# Minibinder variants against the Cwc22 MI domain

Target, the MI domain of Aspergillus fumigatus pre-mRNA-splicing factor Cwc22: NLRRTIYLTIMSSIDFEECCHKLMKISLPPGLEPELPSMIIECCSQERTYSKFYGLIGERFAKINRLWSDLFEAAFAKYYDTIHRYETNRLRNIARFFGHMLSTDAIGWHVMSVIHL

Starting minibinder, 94 residues: SEERRRRLEELIERLLRVLEETLTEEDKRRVAPHVERFVRKLREDNAAGEYSLKEVVLLVPLFFLFRLAKAGLITPSVQRAIARMIEVIKRAFA

Predicted structure:
Amino acid sequence: NLRRTIYLTIMSSIDFEECCHKLMKISLPPGLEPELPSMIIECCSQERTYSKFYGLIGERFAKINRLWSDLFEAAFAKYYDTIHRYETNRLRNIARFFGHMLSTDAIGWHVMSVIHL
Amino acid sequence: SEERRRRLEELIERLLRVLEETLTEEDKRRVAPHVERFVRKLREDNAAGEYSLKEVVLLVPLFFLFRLAKAGLITPSVQRAIARMIEVIKRAFA
């Protein structure tokens, strides 16, 4: 299925350039575009320690098309909304991923407005 | 480099001042061990050079947001502190 294809593509790639190239070739059915940011962040969160590989992939996609930056911004809110479900190591990796996205202006600072819930 | 290290210390000082001025005394006590750990980690990451200075400093509000949310400790004073730290960072890298 789509999530498994994305997972295997990420795990089989030598570096972020190859990974991005392969991911861009995946045919995403309409309405399933959020699966791509979801899987990138999920894979990132599962690592023992944060790898810049994931931030670079997210940045590349977010800077190519507003669709992707919008979806990564939505993912920030989703992770915050479900934050109680993640163990500390996973939260650390997720925070570093979004730190990369914010620091490179791949997504906007407005995502931090979730603190007003 | 020495300039990068000096700039990090300046930013840390500004962020710590935000916490001192914004947090209630109770919240200062609750977050103190997290602040010490964050500052130590920031210095290590900055010295390693793997991350940009902006990326290193951005982790302070992100870690506060995520760790304190998980612990159920997002109080009004913590919310204000996070918002003010973000403004300091935005001005520093504008």
């Amino acid at each position: 299925n789509l999530r498994r294809t994305i997972y295997l593509t990420i795990m089989s790639s030598i570096d972020f350039e190859e990974c991005c190239h392969k991911l861009m070739k995946i045919s995403l059915p309409p309405g399933l575009e959020p699966e791509l940011p979801s899987m990138i962040i999920e894979c990132c969160s599962q690592e023992r320690t944060y790898s810049k590989f994931y931030g670079l992939i997210g940045e590349r996609f977010a800077k190519i098309n507003r669709l992707w930056s919008d979806l990564f911004e939505a993912a920030f809110a989703k992770y915050y909304d479900t934050i109680h479900r993640y163990e500390t190591n996973r939260l650390r990796n997720i925070a570093r991923f979004f730190g990369h996205m914010l620091s490179t202006d791949a997504i906007g600072w407005h995502v931090m407005s979730v603190i007003h819930l | 480099s020495e300039e990068r290290r000096r700039r990090l210390e300046e930013l840390i000082e500004r962020l710590l001042r935000v916490l001192e001025e914004t947090l209630t005394e109770e919240d200062k006590r609750r977050v103190a061990p997290h602040v010490e750990r964050f500052v130590r980690k920031l210095r290590e990451d900055n010295a390693a050079g793997e991350y940009s200075l902006k990326e290193v400093v951005l982790l302070v509000p992100l870690f506060f947001l995520f760790r304190l949310a998980k612990a159920g400790l997002i109080t009004p004073s913590v919310q204000r502190a996070i918002a003010r730290m973000i403004e300091v960072i935005k001005r520093a890298f504008a």

The site was largely helical. Binder helix 3 lay along a hydrophobic surface including target F76, Y80, A95 and L102, while helix 4 met target W109, M112 and I115. Target K52, R92 and R96 formed a basic rim.

All structures, and every gain, loss or lack of change described here, were computed rather than measured. Each trial mutated the best design so far and was compared with it.

## Helix 4 and the rim

Trial 1 made Q79->K, at a glutamine that touched target I115 and hydrogen-bonded to its backbone. The predicted effect was probably negative. Lysine kept the contact without the hydrogen bond, though shifts elsewhere left the cause uncertain.

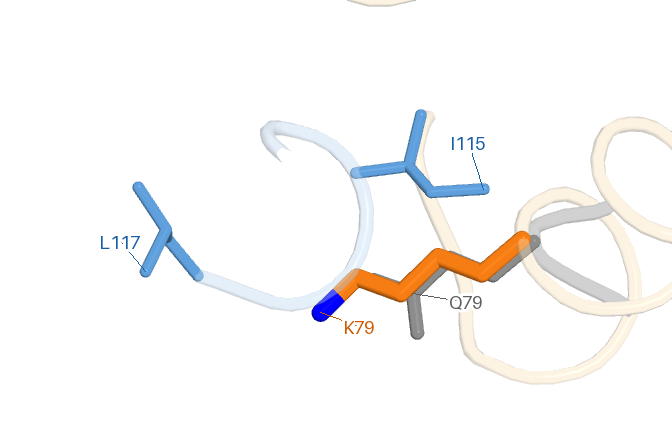
Q79->K beside target I115 and L117, with the old side chain gray, the new one orange and target residues blue. These views use one predicted model apiece and draw its polar contacts as dashes; the text goes by what most predictions agree on, which may be fewer bonds.

In trial 2, E55->Q removed the charge from a residue lying against target H100 and S103. The variant was predicted to bind worse. Glutamine met target G99 and H100, and binder K54 lost its salt bridge to target D105. An acid may better suit the nearby basic rim.

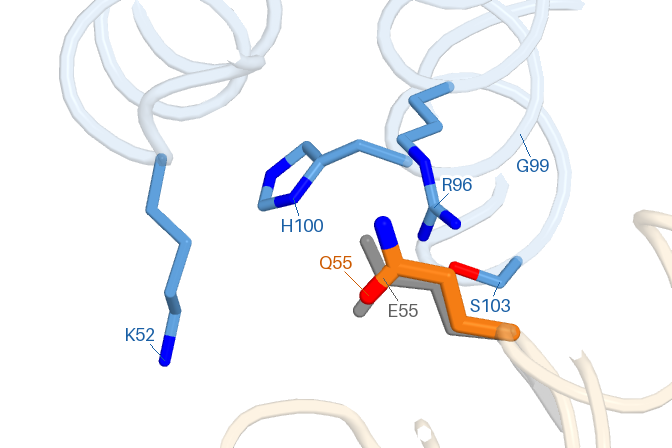
E55->Q among target K52, G99, H100 and S103.

Trial 3, D45->V/I86->M, replaced an aspartate paired with target R96 and an isoleucine against target W109 and M112. It was predicted to be strongly deleterious. The binder could not be placed reliably, so contacts could not show which mutation mattered.

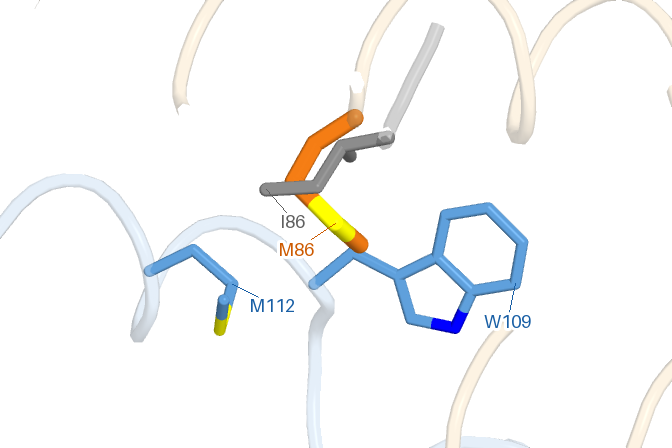
I86->M with target W109 and M112.

## Helix 3 and position 79

Trial 4 combined L58->Y/Q79->K. The leucine had touched target L102, S103 and W109, and the glutamine target I115. The pair was predicted to be beneficial and was carried forward. Both new residues kept those partners, and binder E55 gained a salt bridge to target K52. The larger tyrosine may have filled its site better.

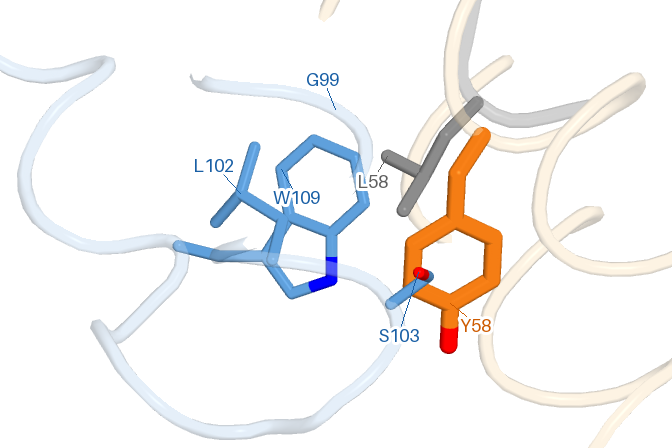
L58->Y against target G99, L102, S103 and W109.

Trial 5 made K54->Y/Y58->Q, where the lysine hydrogen-bonded to the backbone of target S103 and the tyrosine covered target L102, S103 and W109. This was a far poorer predicted binder. No dependable complex emerged. Losing hydrophobic cover was a plausible cause, but neither mutation was tested alone.

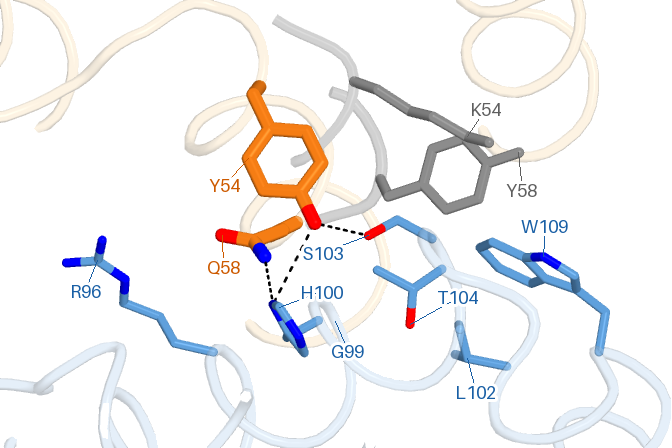
K54->Y/Y58->Q near target L102, S103 and W109.

Trial 6, K79->Q, reverted the lysine bonded to the backbone of target I115. It was predicted to be neutral and was not kept. Glutamine made the same bond, which pointed to L58->Y as the source of the gain in trial 4.

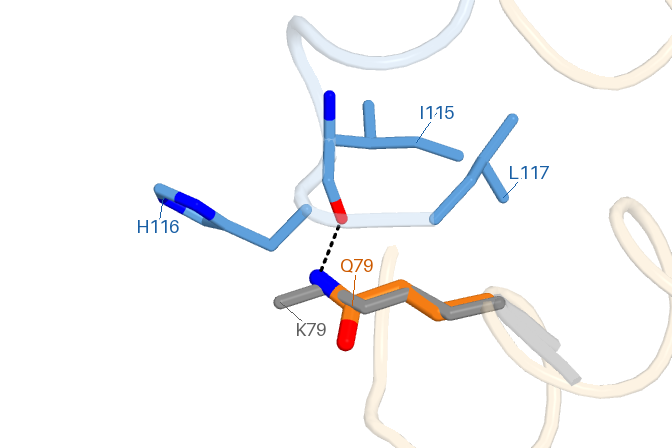
K79->Q beside target I115, H116 and L117.

Trial 7, F63->E/K79->Q, repeated that reversion beside target I115 and replaced a phenylalanine that by then had no consistent target contact. The design was predicted to bind better, and both mutations stayed. Binder E63 lay against target R92 and formed a salt bridge with target R96, while Q79 kept the backbone bond and touched target H116. Since the reversion alone was neutral, the gain probably came from matching the rim's positive charge.

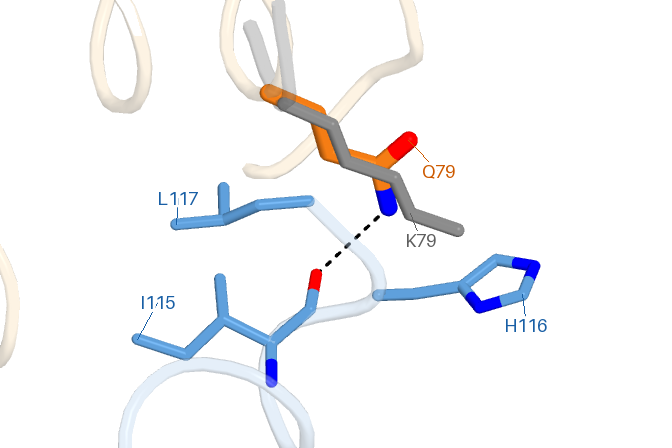
K79->Q with target I115, H116 and L117.

## The hydrophobic centre and its flanks

Trial 8 made L62->F, at a leucine nestled among target A95, G99, L102 and M112. The predicted effect was strongly negative. The ring also reached target F76 and W109, but binder L59 lost target Y50 and binder L65 lost target M112. With these particular neighbours, the extra bulk may have disturbed the seating of helix 3.

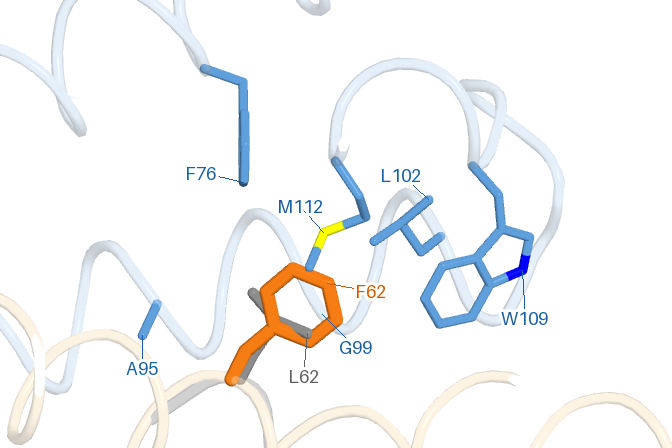
L62->F among target F76, A95, G99, L102, W109 and M112.

In trial 9, D45->E/Q79->L altered the salt-bridge partner of target R96 and the hydrogen-bond partner of target I115. Together they were predicted to be harmful. Glutamate preserved the bridge, while leucine touched target I115 and L117 without the bond. Several helix 3 contacts also lapsed, so the cause remained unclear.

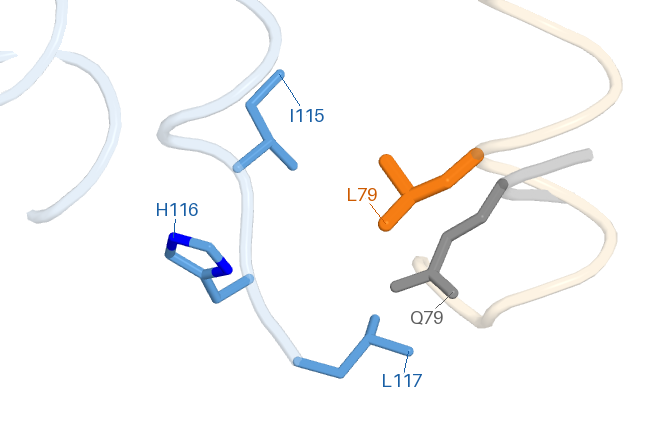
Q79->L beside target I115, H116 and L117.

Trial 10, K41->Y/I82->N, replaced a lysine near the like charge of target R96 and an isoleucine against target L117. The variant was predicted to bind far worse. Tyrosine only grazed target R92, and asparagine scarcely reached target M112 and I115. Lost hydrophobic packing may have outweighed any relief of repulsion.

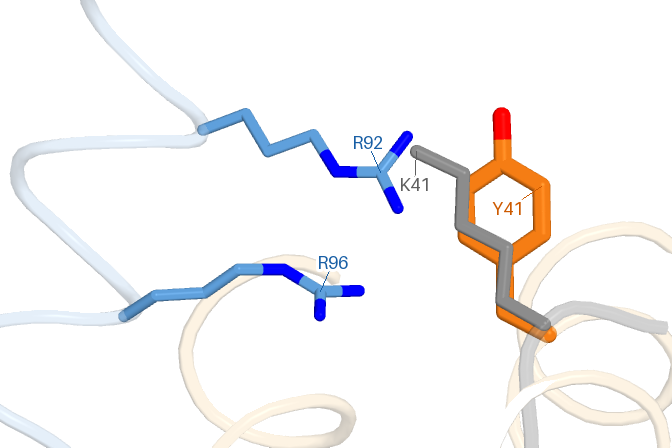
K41->Y near target R92 and R96.

Trial 11 made P61->F, at a helix 3 proline with no persistent target partner. It was predicted to be helpful and joined the best design so far. Phenylalanine rested against target W109, and binder Y58 gained contact with target G99. Both aromatic packing and removing a proline from a helix could have contributed.

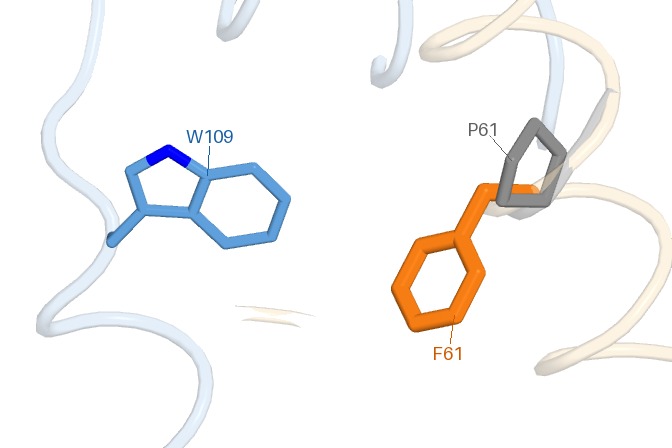
P61->F beside target W109.

## The loops and the basic rim

Trial 12, Y51->A/I74->T, shortened two loop residues, the first against target Y50 and K52, the second just brushing target Y80 and I115. The pair was predicted to be harmless but was not adopted. Neither replacement held a target contact, suggesting that these loop contacts were dispensable.

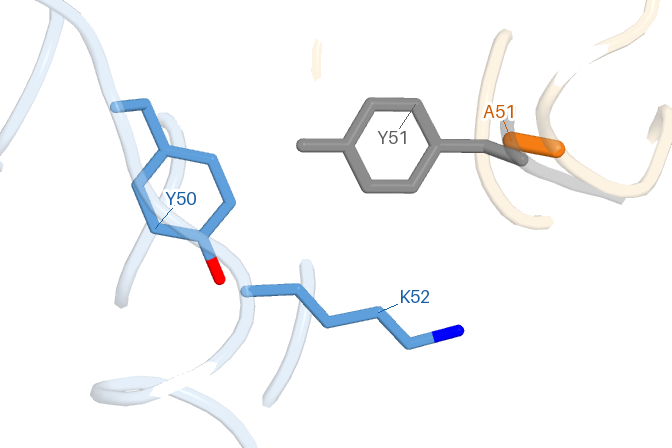
Y51->A near target Y50 and K52.

Trial 13, Y51->S/L62->M, changed the same tyrosine and the leucine among target A95, G99, L102 and M112. Predicted binding hardly moved, and neither mutation was kept. Serine made no lasting contact, while methionine retained leucine's partners and added target F76, perhaps because its flexible chain could adapt to the space.

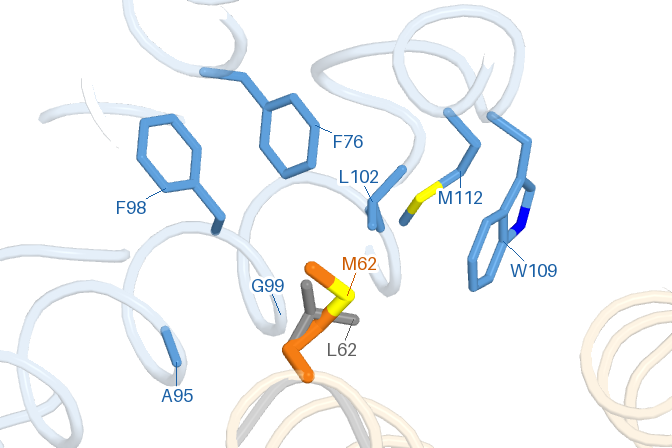
L62->M among target F76, A95, G99, L102 and M112.

Trial 14 made L59->E/E63->M. The leucine had touched target Y50, R96, G99 and H100, and the glutamate had paired with target R96. The exchange was predicted to be neutral and was set aside. Binder E59 took over the salt bridge, and methionine lay along target R92, A95 and R96. Either position could apparently supply the acid.

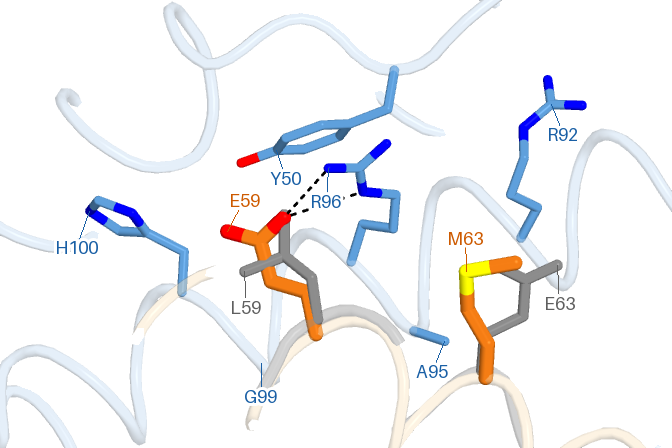
L59->E/E63->M facing target R92, A95, R96 and H100.

In trial 15, Y51->E/R67->E replaced the tyrosine against target Y50 and K52 and an arginine skimming target T88 and L91. The result was a comparable predicted binder and was not retained. The glutamates formed salt bridges with target K52 and R92, respectively. Such pairs may barely repay the cost of displacing water.

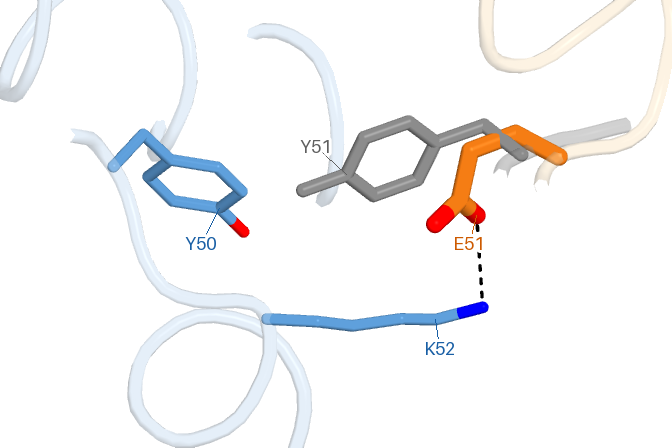
Y51->E beside target Y50 and K52.

## The surface around target F76

Trial 16 made F66->W/Q79->F. The phenylalanine had sat among target F76, Y80, I83, L91 and A95, and the glutamine had bonded to target I115. The predicted effect was negligible, so the best design so far stood. Tryptophan additionally reached target Y79, I94 and F98, while binder F79 touched target I115 and L117. Added packing may have offset the lost hydrogen bond.

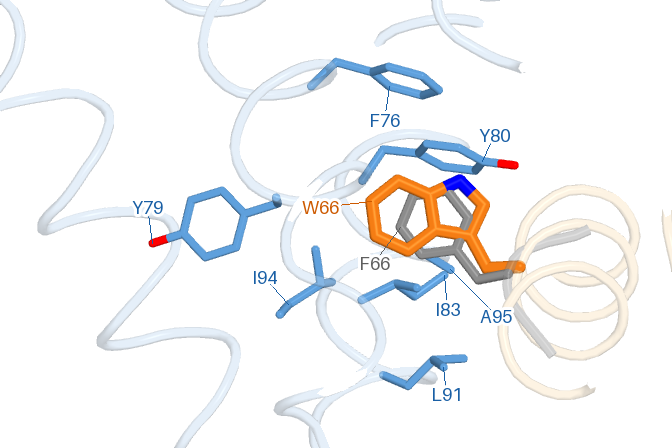
F66->W among target F76, Y79, Y80, I83, L91 and I94.

Trial 17, F66->I/R67->I, changed that same phenylalanine and the arginine near target T88 and L91. It was predicted to be harmless but was not carried forward. Binder I66 traded target F76 for target Y79, and I67 made only glancing contacts. The pocket seemed to accept varied hydrophobic shapes.

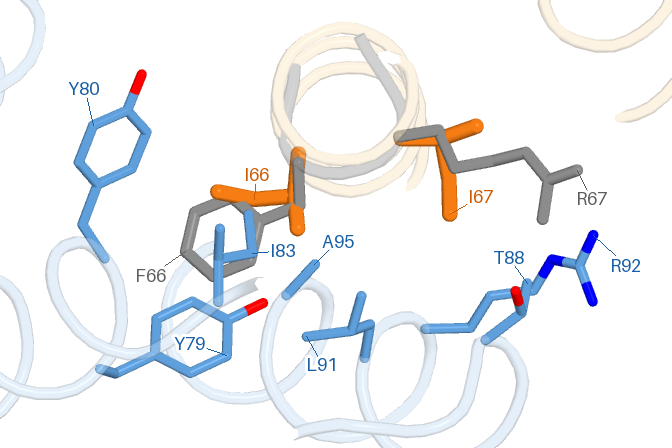
F66->I/R67->I near target Y80, I83, T88, L91 and R92.

Trial 18, L62->F/I82->Y, enlarged the leucine among target A95, G99, L102 and M112 and the isoleucine against target L117. The combination was predicted to be neutral and was not kept. Phenylalanine again reached target F76 and W109, while tyrosine touched target M112 and I115 and hydrogen-bonded to the latter's backbone. The large penalty of trial 8 was absent, possibly because of binder Y82, the F61 now present, or both.

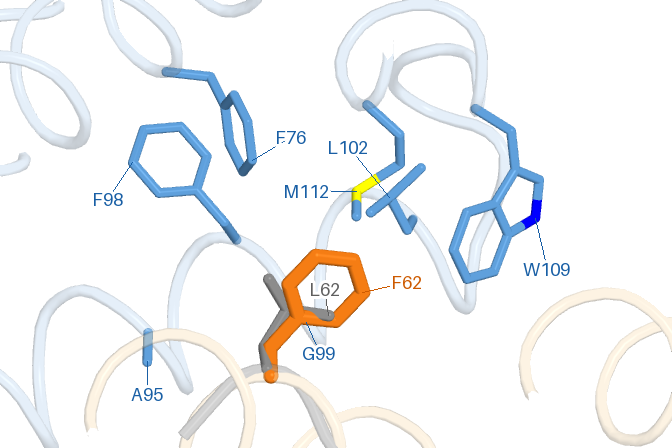
L62->F with target F76, A95, L102, W109 and M112.

## The whole interface

The best design overall came from trial 11. It carried L58->Y/P61->F/F63->E and was predicted to bind far better than the start, with a confidently modelled interface.

Final sequence: SEERRRRLEELIERLLRVLEETLTEEDKRRVAPHVERFVRKLREDNAAGEYSLKEVVYLVFLEFLFRLAKAGLITPSVQRAIARMIEVIKRAFA

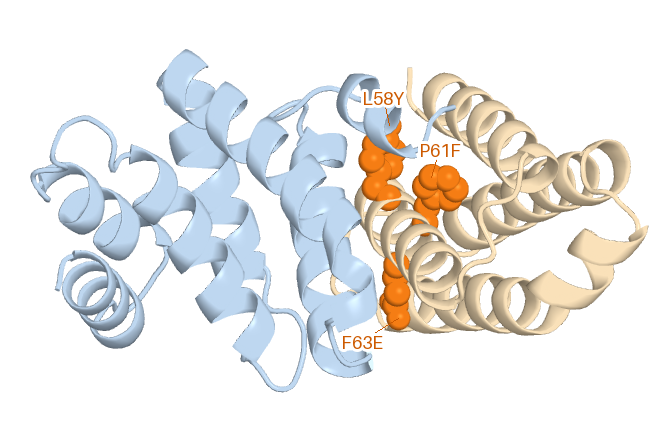
The final complex, with the target pale blue, the binder pale orange and side chains that differ from the start as orange spheres.

The predictions favored a largely hydrophobic face on binder helix 3, with aromatics at 58 and 61 against target W109, leucine or methionine at 62, and a hydrophobic residue at 66. They also favored an acid facing target R96, supplied from binder position 63, or from 59 with methionine at 63. Binder position 51 tolerated varied side chains, and extra salt bridges from 51 and 67 brought no predicted gain.

The predictions supported keeping binder D45, K54, I82 and I86, although these changed only in pairs. They argued against neutralizing binder E55, against putting polar amides at 58 or 82 (also tested only in pairs), and against phenylalanine at 62 without accompanying changes nearby.